# Nanobody mutations against a CENP-V/GFA domain-containing protein

The target was a CENP-V/GFA domain-containing protein from Gammaproteobacteria.

Target sequence: MYASCLCGQVKLVIKTAFISSSICHCQQCQKSHGAASAAYGVALKSEVEWLSGKKRVRKFASSERVRRGFCKDCGTNIYFYHKDHPNHLDIPLAILDTKPNLTPQCHIFVDSKVGWDPILDDLPQHAQSC

Starting nanobody, numbered sequentially along the chain: ELQLVESGGGLVQAGGSLTVSCAASGRTEDLFYMAWSRQAPGKERELVAGIDSYGVTKYADTVKGRFTISRDNAKNTLYLQMNSLKPEDTAMYYCAADGILPPRNADDYDYWGQGTQVTVSG

In silico complex, binder last:
């Protein structure tokens, strides 16, 4: 699966299928993406190859245990990283240039869900992770 | 701010051994990838060996079987044991470190030390 940022400076390939996929409704995801929610695929960090622009990715510590990477030139969110899962790198599905091998299986952190964008699918909804 | 300081370089006879080390200080959280790189006069910088926080290692073909990279995560210290040294190993040896994202090559490392000189004579 290929992914890139809006300006095209950051390009990466995910060599294997996502391990899992979810839609996160937490406030950090809402603020980071400027959106009602964010859909992620969980990749093995070792299976992510940076084709270009790795040095253009800046890291933000959104909490003690969470790091979020973004393109410094265009602001596109590139990854989510949690210290409790050090072998994982979570990739926003919206930056994929190819169709994901795995689509979201659940909604997580739904207690923070916005009131103006209702969930209309039948996917499981969790107060925390699935 | 993260700082990398190399030490242990010097003059050694061909066939000899030397250990260089690199002390990381300051903001050392999230240092998942560390490496040794070298640059001889008039040559491009070459990645010599890399190691991740799990101890998975990689080596340049020119040093396999002679050099051993290791790290002590508790001390934030990187080591390079160099055995069977050759004159072509003469170079400035640089410590490099990177954060969460796996580096593709020597140019992908964000943090660098000032280097320590290794000179192999004979």

All structures and outcomes here were predicted by computation, and none was measured experimentally.

## I to L at 100, L to G at 101, D to E at 107

In the binder's CDR3, I100 lay against target R67 and Y81 and made a backbone hydrogen bond to K45. Binder L101 contacted target W50, K54, V57, Y79 and L89, and D107's backbone bonded to target K55. Following these mutations, the complex showed improved predicted binding, and the candidate became the running best.

The pose shifted. L100 took over contact with target W50, K54 and Y79, G101 only grazed the surface, and E107 formed a salt bridge with target K55. Binder K58 also paired with target E49. Glycine's flexibility may have helped seat the new leucine, but no mutation was isolated.

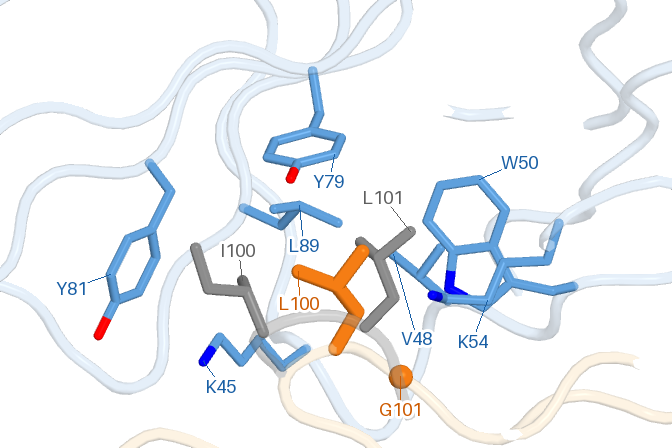
I to L at 100 and L to G at 101 near target W50, K54 and Y79, with old side chains gray, new ones orange and target residues blue. These views use one predicted model apiece and draw its polar contacts as dashes; a bond that most other predictions lack is treated as absent in the text.

## P to F at 103

P103 in CDR3 only brushed target W50 and K54. The binder was changed by P to F at position 103, and what followed was a large enhancement of predicted binding. This candidate became the running best.

F103 rested against both target residues, and binder L100 gained contact with target L89. The phenyl ring probably covered the tryptophan and the lysine's hydrocarbon stem better than proline could.

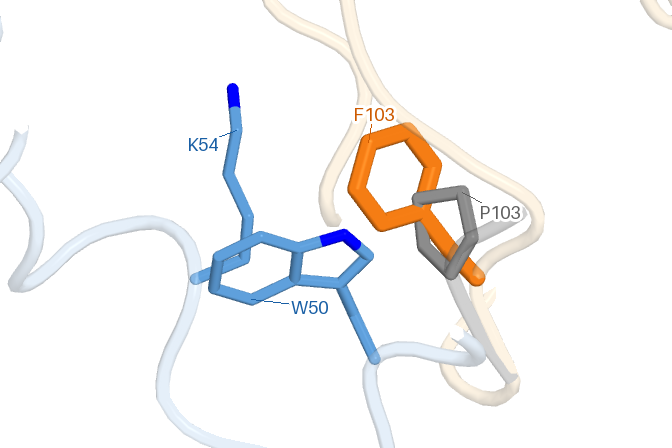
P to F at 103 beside target W50 and K54.

## K to R at 58, G to D at 99

K58 in CDR2 formed a salt bridge with target E49, and G99 in CDR3 made a backbone hydrogen bond to target K45. Predicted affinity with both mutations was an improvement over the running best, so both were carried forward.

Both interactions persisted, although R58 sat near the like charge of target K15. D99 added a salt bridge to target K59, which binder D30 gave up, and binder D108 gained hydrogen bonds to the backbone of target K54 and K55. Another acid plausibly suited this lysine-rich surface, though the two effects were not separated.

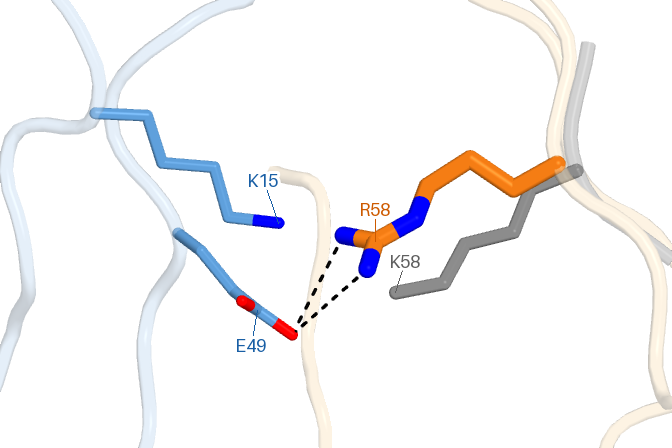
K to R at 58 beside target K15 and E49.

## D to Y at 98, F to W at 103, N to Q at 105

Binder D98 paired with target K54, F103 lay against target W50 and K54, and N105 bonded to the backbone of target L51. This combination was a heavy loser for predicted binding, and the running best stood.

The candidate could not be placed reliably on the target, leaving no new contacts to interpret. Lost charge, added bulk or both could have been responsible.

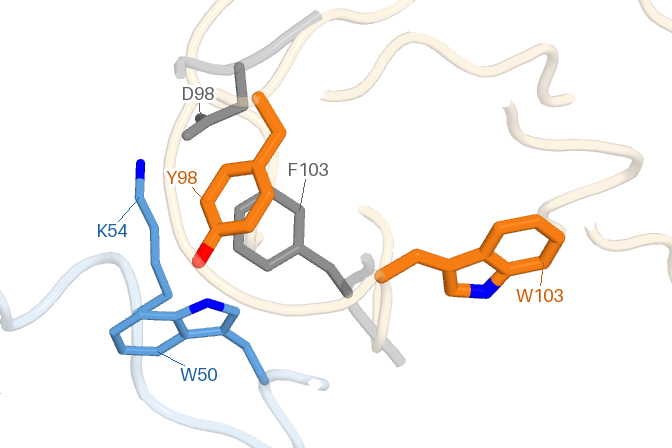
F to W at 103 and D to Y at 98, overlaid on the earlier design's pose beside target W50 and K54.

## D to Y at 52, F to Y at 103

D52 in CDR2 made only glancing contact with target S46, while F103 covered target W50 and K54. The computed effect of placing tyrosine at both positions was strongly unfavorable for binding, and neither was kept.

No dependable binding geometry emerged. A large ring at 52 might have crowded the interface, or a hydroxyl at 103 might have been hard to bury.

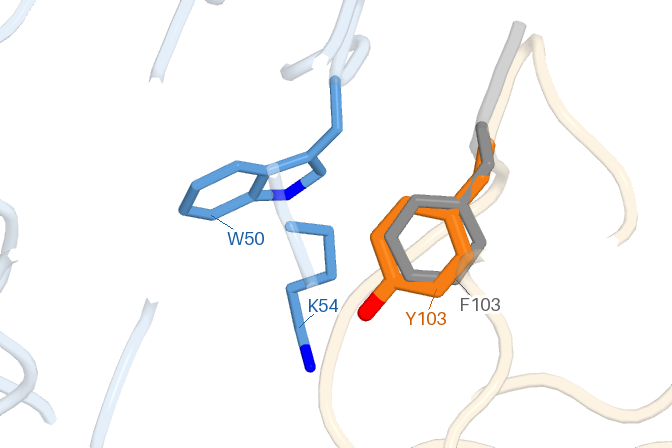
F to Y at 103 beside target W50 and K54.

## D to Y at 98

Binder D98 formed a salt bridge with target K54. The binder bearing only D to Y at position 98 was predicted to stick far worse than the running best and was dropped.

Its position on the target became uncertain. Losing the charge pair was a likely reason, though tyrosine's bulk may also have mattered. This mutation could have been enough to explain the earlier triple containing it.

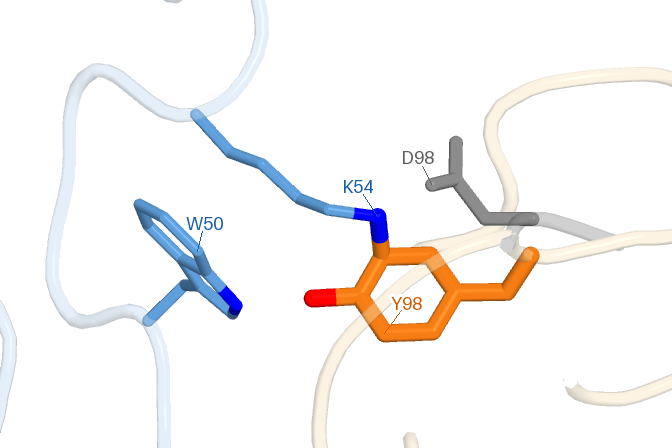
D to Y at 98 beside target W50 and K54.

## L to I at 100, F to S at 103, R to K at 104

Binder L100 nestled among target W50, K54, Y79 and L89, with F103 sharing W50 and K54. R104 paired with target E49, touched L51 and bonded backbone to backbone with W50. Following the three mutations, the complex showed greatly impaired predicted binding, and none was retained.

K104 preserved the arginine's interactions, but I100 lost target Y79 and L89. S103 still touched target K54 but traded packing against W50 for a hydrogen bond to its backbone. Reduced nonpolar contact was a plausible cause.

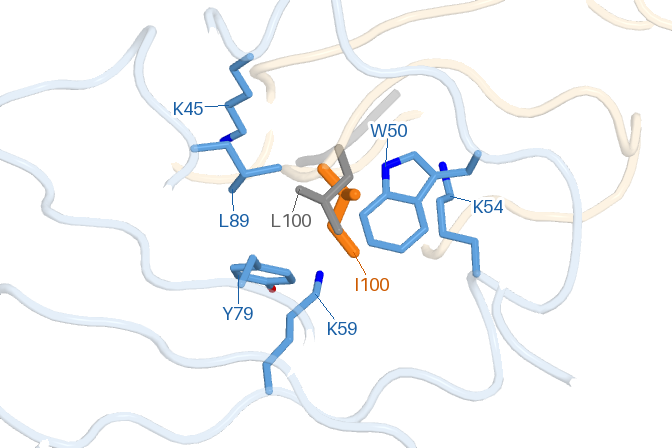
L to I at 100 among target W50, K54, K59, Y79 and L89.

## L to I at 31

L31 in CDR1 had no persistent target contact. The binder was changed by L to I at position 31, with essentially no net effect on predicted binding. The running best kept leucine.

I31 also made no lasting contact, which probably explained the tolerance.

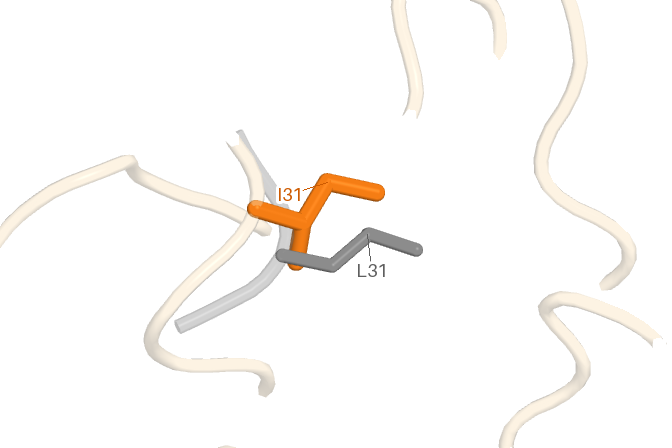
L to I at 31, with no target residue near enough to draw.

## R to K at 58, E to D at 107

Binder R58 paired with target E49 near K15, and E107 by now only skimmed target K55. Predicted affinity with both starting residues restored showed no real departure from the running best, which stayed in place.

K58 kept the salt bridge, and D107 made a backbone hydrogen bond to target K55, while binder D108 lost its bonds to the target backbone. Unless opposing effects cancelled, both positions accepted either residue, suggesting that the earlier gains owed more to the accompanying mutations at 99, 100 and 101.

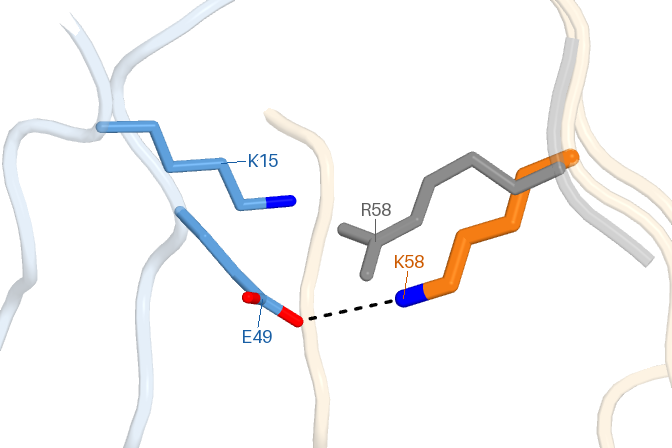
R to K at 58 beside target K15 and E49.

## Y to E at 54, D to Y at 98, D to Q at 108

Y54 in CDR2 leaned on target N87 and bonded to its backbone. D98 paired with target K54, and D108 bonded to the backbone of target K54 and K55. This set was a loser for predicted binding by a wide margin and was discarded.

The candidate had no trustworthy placement. Because tyrosine at 98 was already damaging alone, little could be inferred about the other two mutations.

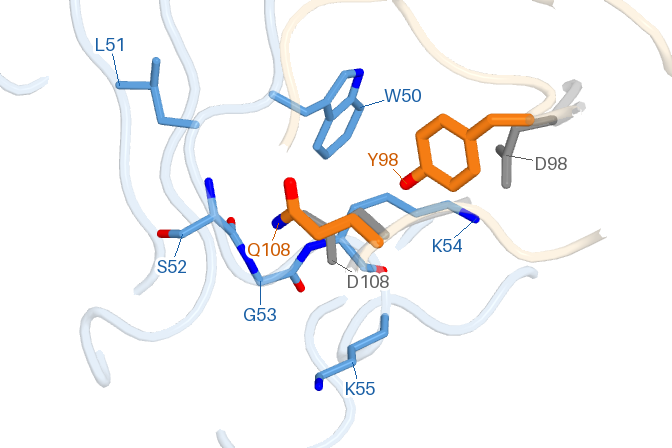
D to Q at 108 and D to Y at 98, overlaid on the earlier design's pose along target W50 through K55.

## L to I at 100, F to P at 103

Binder L100 and F103 both contacted target W50 and K54, with L100 also reaching Y79 and L89. The modelled effect of reverting both was strongly unfavorable for binding, so the running best remained.

I100 touched target K45, W50, K54 and Y79 but missed L89, and P103 scarcely reached W50. Given phenylalanine's earlier isolated gain, its removal probably explained much of the decline.

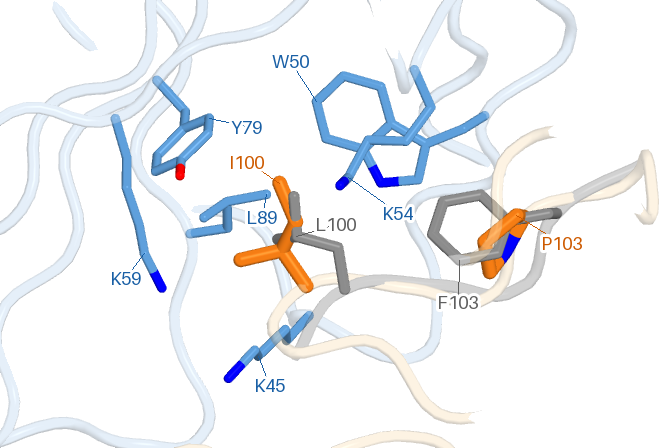
L to I at 100 and F to P at 103 near target W50, K54, Y79 and L89.

## Y to T at 54, R to N at 58, L to F at 100

Binder Y54 contacted target N87, R58 paired with target E49, and L100 occupied the patch around target W50. The binder bearing these mutations was expected to stick far worse than the running best and was set aside.

T54 hardly reached N87, and N58 had no stable partner. F100 contacted target K45, W50, Y79 and L89 but no longer K54, and binder D108 lost its bonds to the target backbone. Either the lost CDR2 contacts or the larger ring could have been costly.

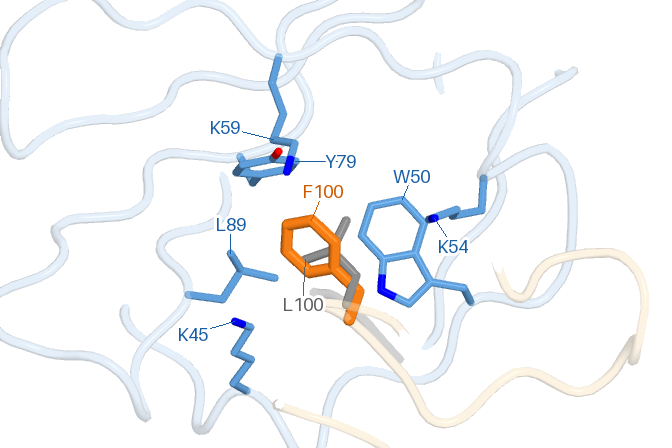
L to F at 100 among target K45, W50, K54, Y79 and L89.

## Y to R at 54, G to A at 101, F to L at 103

Binder Y54 lay against target N87, G101 grazed target K45, V48 and W50, and F103 covered target W50 and K54. Following these mutations, the complex showed severely impaired predicted binding, and the running best was unchanged.

R54 bonded to target S46 instead, A101 made only light contact, and L103 kept phenylalanine's partners. The contacts did not clearly explain so large a decline. Extra positive charge, a less flexible loop and lost aromatic surface were all possible contributors.

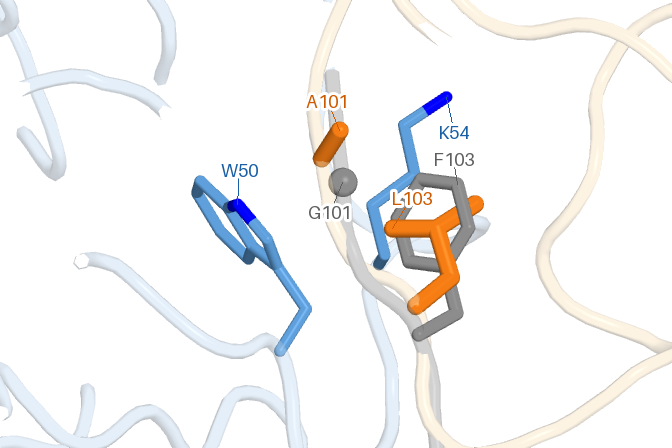
F to L at 103 and G to A at 101 beside target W50 and K54.

## D to H at 98, R to L at 104, D to E at 110

Binder D98 and D110 both formed salt bridges with target K54, and R104 formed one with target E49. The binder was changed at all three positions, and what followed was a large impairment of predicted binding. None was carried forward.

The resulting complex was too uncertain to interpret. Removing the complementary charges at 98 and 104 seemed a likelier cause than lengthening the acid at 110.

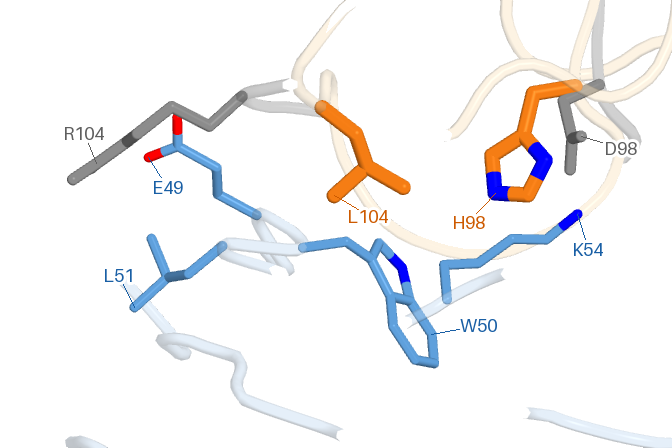
R to L at 104 and D to H at 98, overlaid on the earlier design's pose near target E49, W50, L51 and K54.

## L to V at 100, N to L at 105

Binder L100 contacted target W50, K54, Y79 and L89, while N105 bonded to the backbone of target L51. Predicted affinity with this pair declined from the running best, which was retained.

V100 lost Y79, and L105 rested on target S52 without the hydrogen bond. Valine's shorter reach, the missing amide or both probably contributed.

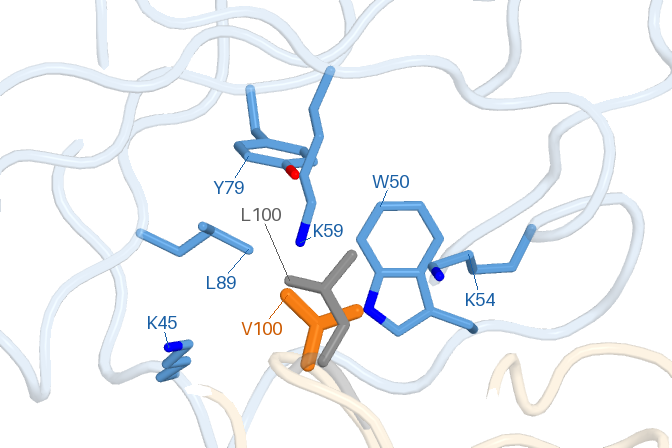
L to V at 100 among target W50, K54, Y79 and L89.

## D to Y at 110

D110 in CDR3 formed a salt bridge with target K54. D to Y at position 110 was a loser for predicted binding and was not adopted.

Y110 found no consistent target contact, and binder D108 lost its bond to the backbone of target K55. The bulky ring apparently could not replace the polar link to K54.

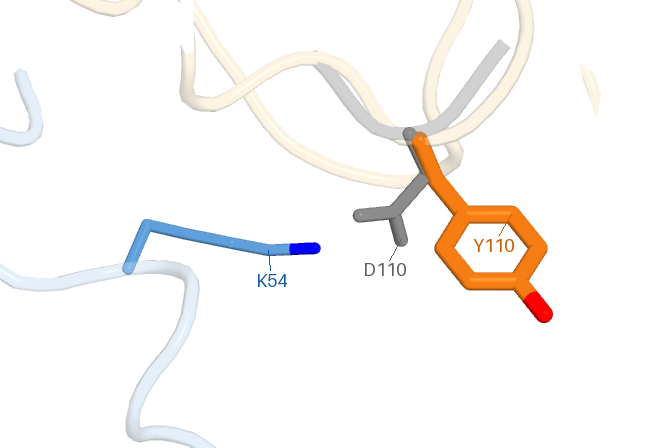
D to Y at 110 beside target K54.

## D to T at 110

Binder D110, paired with target K54, was this time replaced by threonine. The predicted effect was roughly neutral for binding, and the running best kept aspartate.

T110 hydrogen-bonded to K54, suggesting that a small polar partner sufficed here even without a charge.

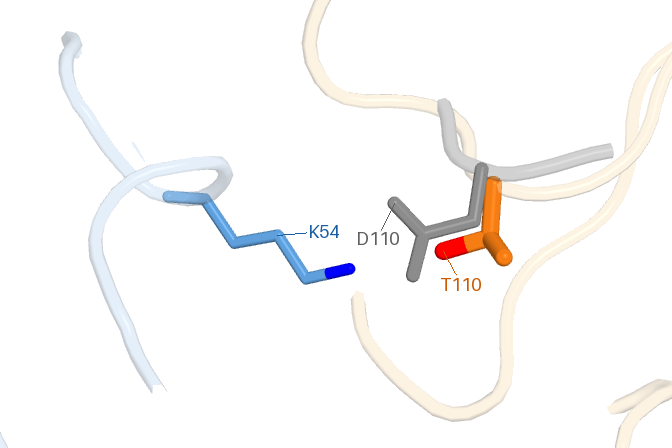
D to T at 110 beside target K54.

## The overall best design

The best design came from the third candidate. It carried K to R at position 58, G to D at 99, I to L at 100, L to G at 101, P to F at 103 and D to E at 107. Its predicted binding was far better than the starting design's, with moderate confidence in the modelled interface.

Final sequence: ELQLVESGGGLVQAGGSLTVSCAASGRTEDLFYMAWSRQAPGKERELVAGIDSYGVTRYADTVKGRFTISRDNAKNTLYLQMNSLKPEDTAMYYCAADDLGPFRNAEDYDYWGQGTQVTVSG

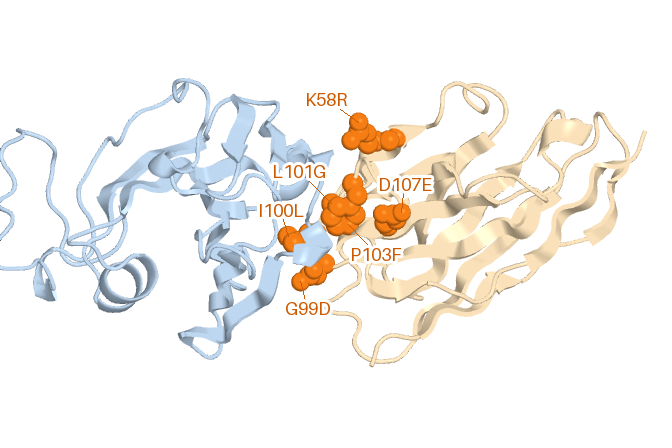
The whole final complex, with the target pale blue, the binder pale orange and side chains that differ from the start as orange spheres.

## What the target wants from a binder

The predictions favored a CDR3 that covered the target's nonpolar patch at W50, Y79 and L89 while offering acids to the surrounding lysines. Single mutations gave the clearest support to binder F103, against target W50 and K54, and binder D98, paired with target K54. Leucine at 100, glycine at 101 and aspartate at 99 were favored too, though only tested in combinations.

Around that core, the preferred binder had positive residues at 58 and 104 facing target E49, Y54 against target N87, and N105 and D108 bonding to the target backbone. Position 110 accepted aspartate or threonine, and conservative mutations at 31, 58 and 107 made little difference.

The predictions argued most directly against tyrosine at 98 or 110 and proline at 103. Every combination that replaced binder Y54, L100 or F103 also lowered predicted binding, although accompanying mutations may have shared the blame.